Nanobody mutations against a Pontibacter TonB-dependent receptor-like protein

The target was a TonB-dependent receptor-like protein from Pontibacter, possibly a single domain of it: MKRLIFSLILAGCSLQAFAQQELIHPKEQQKQGMVPLPQPYIQINGQQIAQPSLALIKADNIESIDVLKDENATGKFGDKAKGGAILIKAKYTAEFSTMQDIYTLYRIPAAQQTLKVVINNKLVKDTNLILANLEQIEKVEVKKQDITAPVRWSLNDEEEFLHIIPKPQTKQ

The starting nanobody, numbered sequentially along the chain like the target: DVQLVESGGGLVQPGGSLRLSCAASESIFSSNLMAWYRQGPGEQRELVAVIAPNGKSGYADSVKGRFTISRDNAKNMVYLLMSNLRPEDTAVYYCNRSPGGPWGQGTQVTVSS

Backbone model:
């Protein structure tokens, strides 16, 4: 219902009339899920990586992580790092594969290479930022979006997505 | 459906300690960097600490040396041990896989005398 949806969105910003004068616990805003947060800039060995693609990085390859925020992040990386920066150092022996390498290895037909990519149930906005350790990929498959999920990637229930399913990381 | 539950917040005096806990669903937790964020009054949510599946961790400079992030992969749990708390650490603390949603309710930490 349009009015209820607008009330919930506006109520997320102005829920309870006293919100203008009191601190509002953010739980209701978060249930509505409509307040965007800046994504951090993430890199591995100096190369930017999409956040969902981190699930395709073998954990044993990670040697260290640095975190930057505020001016330390934006001064180094510009506006793309206004949400902070996560700087991952990986072993020099790690081999990273691109989305093109994945298309080739899994013999993805050209017609399917235009599909939006989902990794670990998260949509990838820029597939050029996909990096993977191929050994962390369990399977690659084409599926329609899960209409039972709380977040939808498309209004078209029949839209297909290319899913890259990561292996579980080593539990140790 | 609840995919994240943060807990362990409270009121504490400056210099005190708290341990935050985060119970995450398998779909949020599995194979992901996990992170703690915080949002102070009138501020944007900011990254505090991250932890990889192998236990390697990183911290924002403002909390380095005072906060310790850890994870229990068997239980899908993430923790934040906060020591030597300061008034500027007052915030709602959230955990998530490396940033995105959906977010949990968060847990309020208030550092005041």
């Amino acid at each position: 219902m349009k009015r209820l949806i607008f009330s919930l969105i506006l109520a997320g910003c102005s829920l309870q009339a006293f919100a203008q004068q009191e601190l509002i616990h953010p739980k209701e805003q978060q249930k509505q899920g409509m307040v965007p947060l800046p994504q951090p800039y993430i890199q591995i060995n100096g190369q930017q990586i999409a956040q969902p693609s981190l699930a395709l990085i073998k954990a044993d390859n990670i040697e260290s992580i640095d975190v930057l925020k505020d001016e330390n992040a934006t001064g180094k990386f510009g506006d793309k790092a206004k949400g902070g920066a996560i700087l991952i150092k990986a072993k020099y022996t790690a081999e990273f594969s691109t989305m093109q390498d994945i298309y080739t290895l899994y013999r993805i037909p050209a017609a399917q290479q235009t599909l939006k990519v989902v990794i670990n149930n998260k949509l990838v906005k820029d597939t050029n930022l996909i990096l993977a350790n191929l050994e962390q990929i369990e399977k690659v498959e084409v599926k329609k979006q899960d209409i039972t999920a709380p977040v939808r990637w498309s209004l078209n229930d029949e839209e297909e997505f290319l899913h890259i399913i990561p292996k579980p990381q080593t539990k140790q | 459906d609840v995919q994240l539950v943060e807990s362990g917040g409270g009121l504490v005096q400056p210099g005190g300690s708290l341990r935050l806990s985060c119970a995450a669903s398998e779909s949020i937790f599995s194979s992901n960097l996990m992170a703690w964020y915080r949002q102070g009054p009138g501020e944007q949510r900011e990254l505090v600490a991250v932890i990889a599946p192998n236990g390697k961790s990183g911290y924002a400079d403002s909390v380095k040396g005072r906060f310790t992030i850890s994870r229990d992969n068997a239980k899908n749990m993430v923790y934040l041990l906060m020591s030597n708390l300061r008034p500027e650490d007052t915030a709602v603390y959230y955990c998530n896989r490396s940033p995105g949603g959906p977010w949990g309710q968060g847990t309020q930490v208030t550092v005041s005398s």

All structures here were computed, and each effect reflects a model's assessment of the predicted interface rather than a measurement.

The first step, K56R in the binder's CDR2, scored below the starting design. Lys56 had rested against the target's Ile62 and Glu63. Arginine kept those contacts and the positive charge, and added a hydrogen bond to the Glu63 backbone. The contacts did not explain the drop, and the starting design remained the running best.

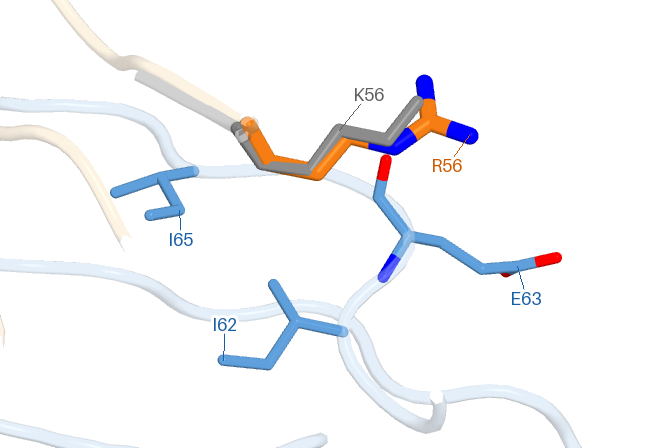
K56R near target Ile62, Glu63 and Ile65, with the old side chain in gray, the new one in orange and target residues in blue. Only one of the repeated predictions is pictured each time, with dashes for its possible hydrogen bonds; the description keeps to bonds found in a majority of the models.

L33Y, in CDR1, was a predicted loss. Leu33 had touched Leu54 on a target helix, and tyrosine reached Ile62 as well. The binder shifted and its Lys64 gained a salt bridge to target Asp66, but CDR2 lost the contacts of Val50 with Ile65 and Ala52 with Ile62, along with Asn54's hydrogen bond to the Ile62 backbone. The tyrosine hydroxyl may have been poorly suited to such hydrophobic surroundings.

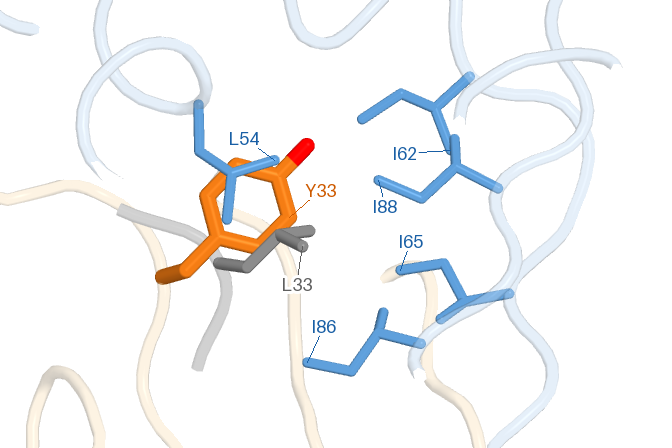
L33Y with target Leu54, Ile62, Ile65, Ile86 and Ile88.

With L33I, predicted binding was greatly reduced. Isoleucine still met target Leu54, but it found no new partner and the binder moved. It matches leucine in size and branches closer to the backbone, so shape probably mattered here as well as hydrophobicity.

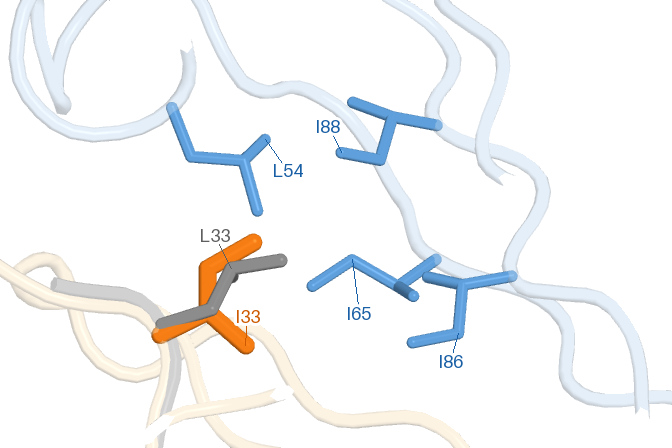
L33I with target Leu54, Ile65, Ile86 and Ile88.

K56Q scored below the running best. Glutamine stayed against target Ile62 and Glu63 and hydrogen-bonded to the Glu63 backbone, while a change in pose brought binder Pro99 onto target Ile42. Losing a positive charge beside a glutamate could have contributed, but arginine had kept that charge and also fallen short, so charge alone did not account for the preference for lysine.

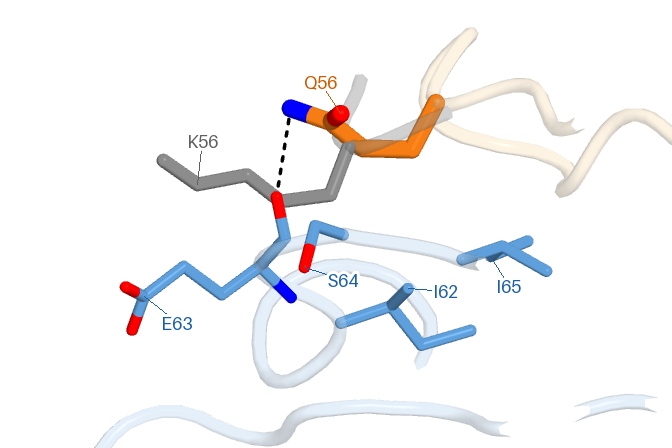
K56Q beside target Ile62, Glu63, Ser64 and Ile65.

G58K, in CDR2, produced a large predicted loss. Gly58 had only grazed Ile65 and Val67 on a target strand, and with lysine the model could not place the binder reliably. A long, charged side chain may have had no room against that hydrophobic stretch.

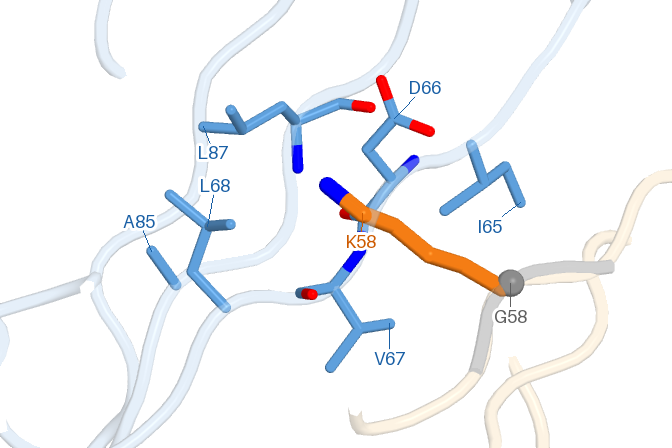
G58K laid onto the earlier pose, with target Ile65, Asp66, Val67, Leu68, Ala85 and Leu87.

G58D also scored far below the running best. Aspartate is shorter and oppositely charged, yet it too replaced glycine's light contact with an uncertain complex. The sign of the charge therefore seemed not to be the main problem.

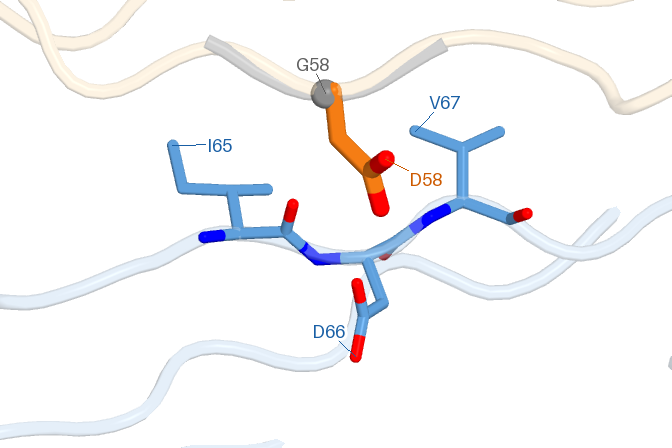
G58D laid onto the earlier pose, next to target Ile65, Asp66 and Val67.

G58S was expected to hurt badly. Even a small, neutral side chain facing target Ile65 and Val67 left no dependable binding pose, which pointed toward a lack of space.

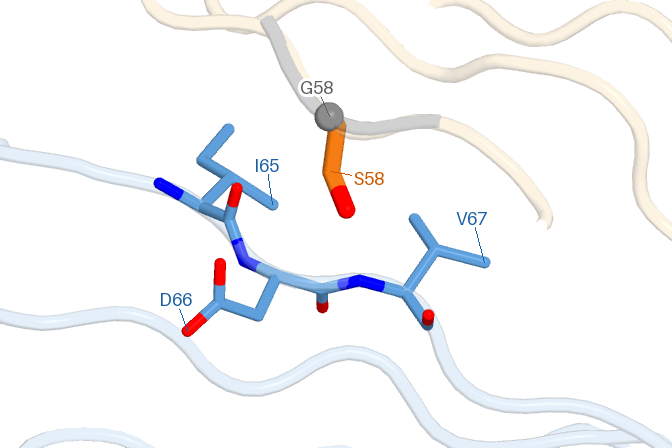
G58S superimposed on the earlier pose, with target Ile65, Asp66 and Val67.

For G58A, predicted binding was again sharply reduced. Alanine adds only a methyl group, which would ordinarily suit isoleucine and valine neighbours, but the placement was still unreliable. Together, the variants suggested that glycine let the binder lie close to the target strand, or allowed a backbone shape that other residues disfavor. Gly58 stayed.

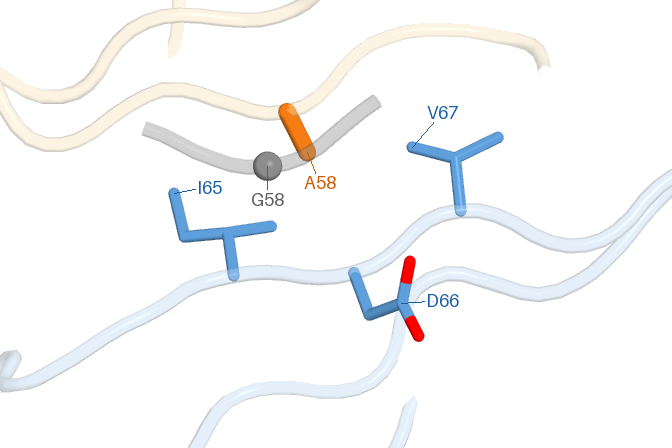
G58A near target Ile65, Asp66 and Val67.

S31K, in CDR1, came with a large predicted loss. Ser31 had lain against Gln169 in a loop near the target's C-terminus, and the lysine variant had no trustworthy pose from which to read new contacts. Crowding, or repulsion from nearby target Lys167, was a possible cause.

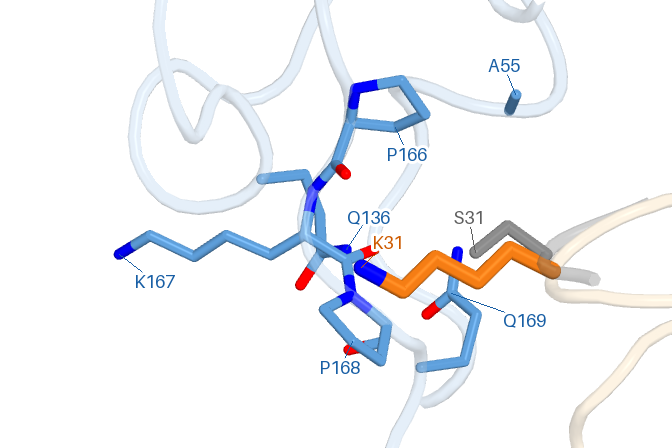
S31K laid onto the earlier pose, with target Ala55, Gln136, Pro166, Lys167, Pro168 and Gln169.

Next door in CDR1, N32R scored far below the running best. Asn32 had only brushed the target's loop residue Asn120, and with arginine the model settled on no clear arrangement. The long, positive side chain may have been hard to accommodate near a loop that also carries Lys122.

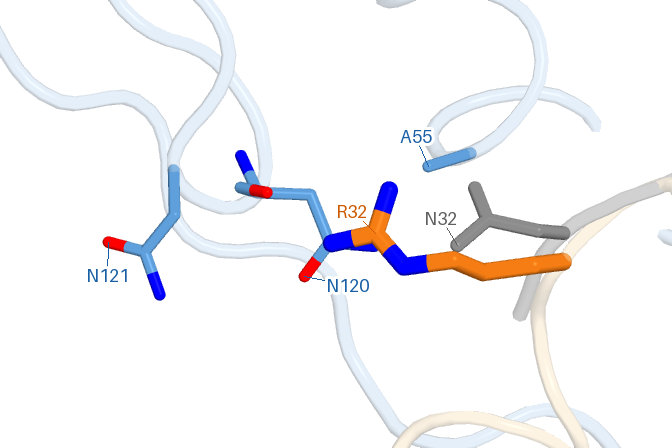
N32R placed on the earlier pose, near target Ala55, Asn120 and Asn121.

N54Q, in CDR2, was expected to hurt considerably. Binder Asn54 had sat against target Ala59 and hydrogen-bonded to the backbones of Ala59 and Ile62. Glutamine offers the same amide one carbon farther out, yet the complex became uncertain. Backbone partners have little freedom to adjust, so the shorter reach of asparagine probably mattered.

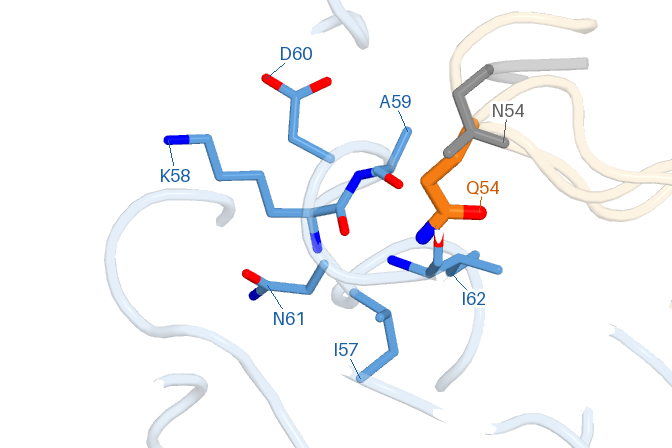
N54Q laid onto the earlier pose, with target Ile57, Lys58, Ala59, Asp60, Asn61 and Ile62.

N32T left predicted binding essentially unchanged. The faint contact with target Asn120 disappeared, threonine found no consistent partner, and the binder moved. This suggested that Asn32 contributed little and that a small replacement was tolerable. The starting design was still the running best.

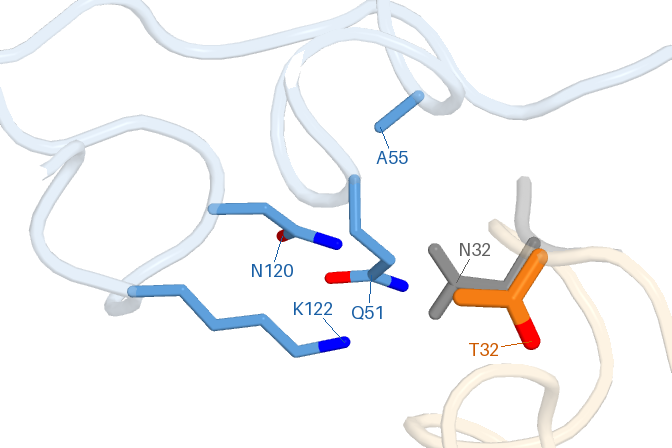
N32T with target Gln51, Ala55, Asn120 and Lys122.

L33F scored above the starting design and became the running best. Where leucine had contacted only target Leu54, phenylalanine also reached Ile62, Ile65 and Ile88, spanning the hydrophobic surface between the helix and the strands. As the binder resettled, its Ser31 met target Pro166, its Asn32 hydrogen-bonded to Asn120, and its Asn73 met Thr170.

The move cost the same CDR2 contacts that L33Y had lost, those of binder Val50 with Ile65 and of Ala52 and Asn54 with Ile62, so those losses alone could not explain tyrosine's result. The two rings differ only by a hydroxyl. The likeliest reading was that the patch favored a broad, wholly nonpolar side chain, which covered more than leucine or isoleucine without bringing a polar group along.

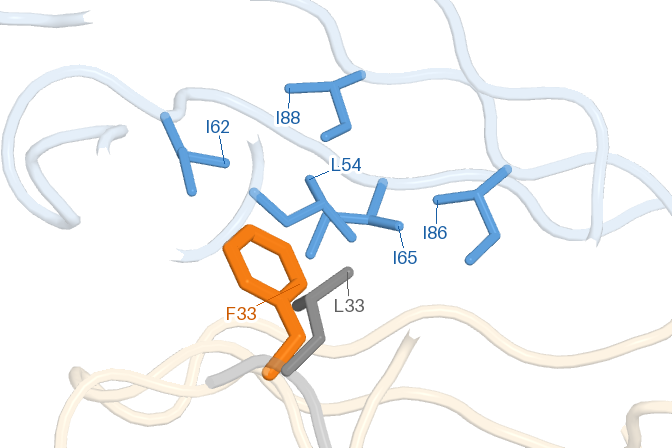
L33F with target Leu54, Ile62, Ile65, Ile86 and Ile88.

P53I, made in CDR2 of the L33F design, was a large predicted loss. Pro53 had contacted target Ala59 and Gln169, whereas the isoleucine variant could not be positioned with confidence. Proline restricts the backbone and may have held the loop in shape for its neighbour Asn54, though isoleucine's bulk could also have interfered.

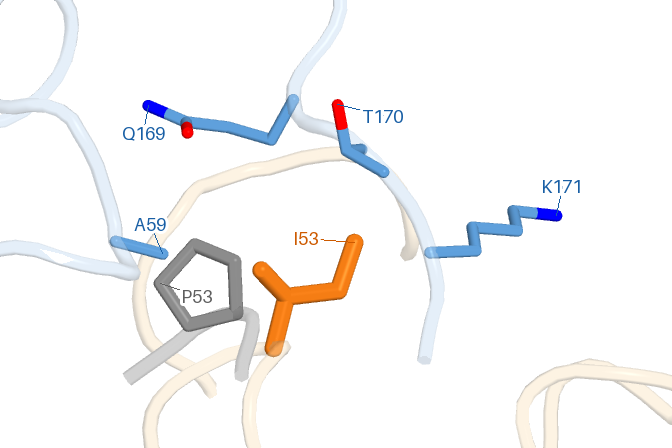
P53I laid onto the earlier pose, with target Ala59, Gln169, Thr170 and Lys171.

K56R, tried again with Phe33 present, scored below the running best. In this design Lys56 already hydrogen-bonded to the target's Glu63 backbone while lying against Ile62 and Glu63. Arginine retained all of that and added a bond to the Ile62 backbone. Once more an extra hydrogen bond brought no predicted benefit, for reasons the contacts did not reveal, and lysine was kept.

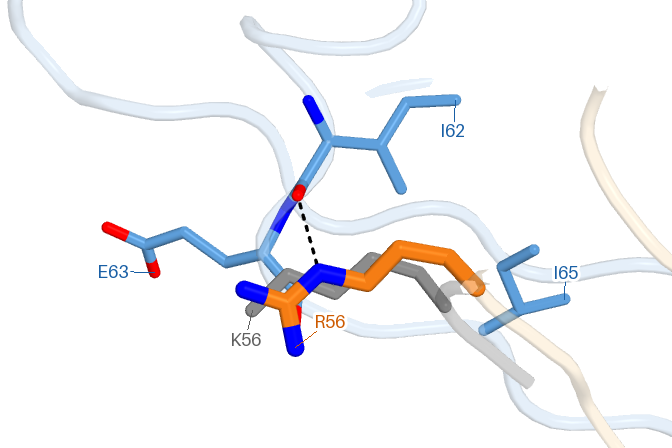
K56R in the L33F design, beside target Ile62, Glu63 and Ile65.

N32D scored about level with the running best and was not carried forward. Asn32's hydrogen bond to target Asn120 gave way to a marginal contact. The binder shifted, separating its Asn73 from target Thr170, Arg97 from Lys122 and Pro99 from Pro52. These peripheral contacts apparently mattered little, or their loss was offset in some way that was not evident.

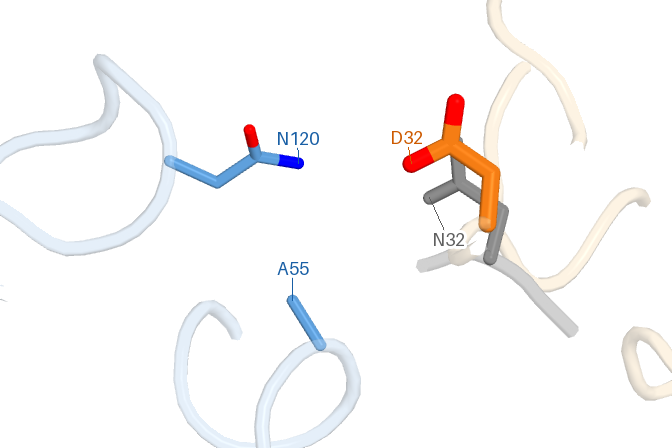
N32D near target Ala55 and Asn120.

With S98L in CDR3, predicted binding was improved, and the mutation joined L33F in the running best. Ser98 had been in loose contact with target Pro40, Ile42, Gln51, Leu54 and Ile86. Leucine was likewise only lightly engaged, with Pro40, Leu54 and Ile86. Meanwhile binder Ser31 lost its contact with Pro166 and its hydrogen bond to the Lys167 backbone, and Asn32 lost its bond to Asn120. A nonpolar side chain may have suited these hydrophobic neighbours better than serine, but no new close contact accounted for the gain.

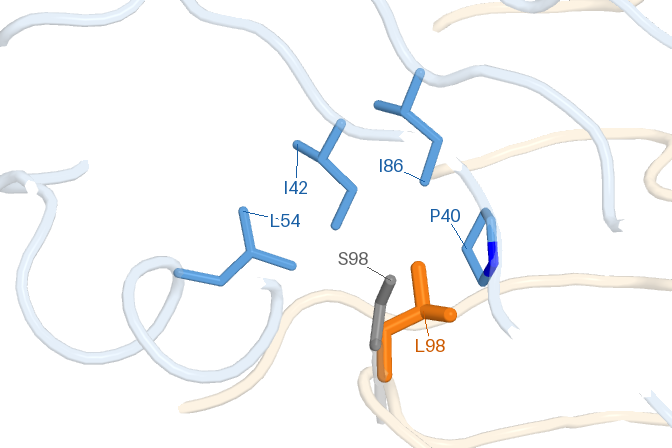
S98L with target Pro40, Ile42, Leu54 and Ile86.

The best design overall was L33F+S98L, which scored far above the start and had a confidently predicted interface: DVQLVESGGGLVQPGGSLRLSCAASESIFSSNFMAWYRQGPGEQRELVAVIAPNGKSGYADSVKGRFTISRDNAKNMVYLLMSNLRPEDTAVYYCNRLPGGPWGQGTQVTVSS

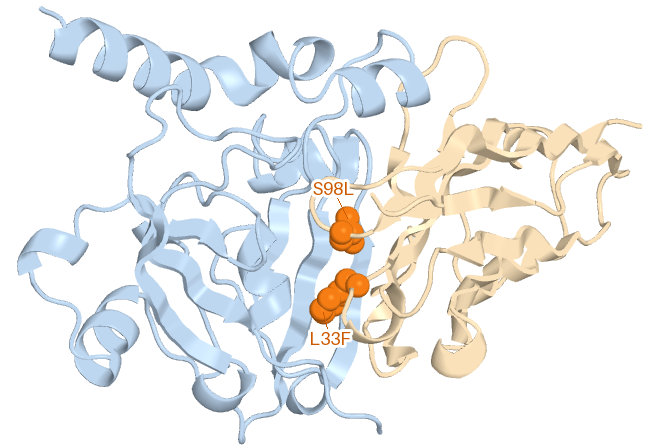
The final complex, with the target in pale blue, the binder in pale orange and the side chains that differ from the start as orange spheres.

The predictions favored a binder that covered the target's hydrophobic face with closely fitting nonpolar side chains. Binder position 33 did best as phenylalanine, which ended up against target Leu54, Ile62 and Ile88, while tyrosine and especially isoleucine were disfavored. Leucine was preferred to serine at position 98, near the same face. Binder Leu47 and Val50 covered target Val67 and Ile86, Arg45 and Trp103 met Leu37, and Glu46 formed a salt bridge with Lys69, although none of these positions was varied.

In CDR2, the predictions favored keeping Pro53 against target Ala59 and Gln169, the short amide of Asn54 at the Ala59 backbone, Lys56 beside Ile62 and Glu63, and glycine at position 58. Binder position 32 tolerated threonine or aspartate without benefit. The changes to avoid were any side chain at 58, long positive residues at 31 or 32, isoleucine at 53, glutamine at 54, and arginine or glutamine at 56, even where they added a hydrogen bond.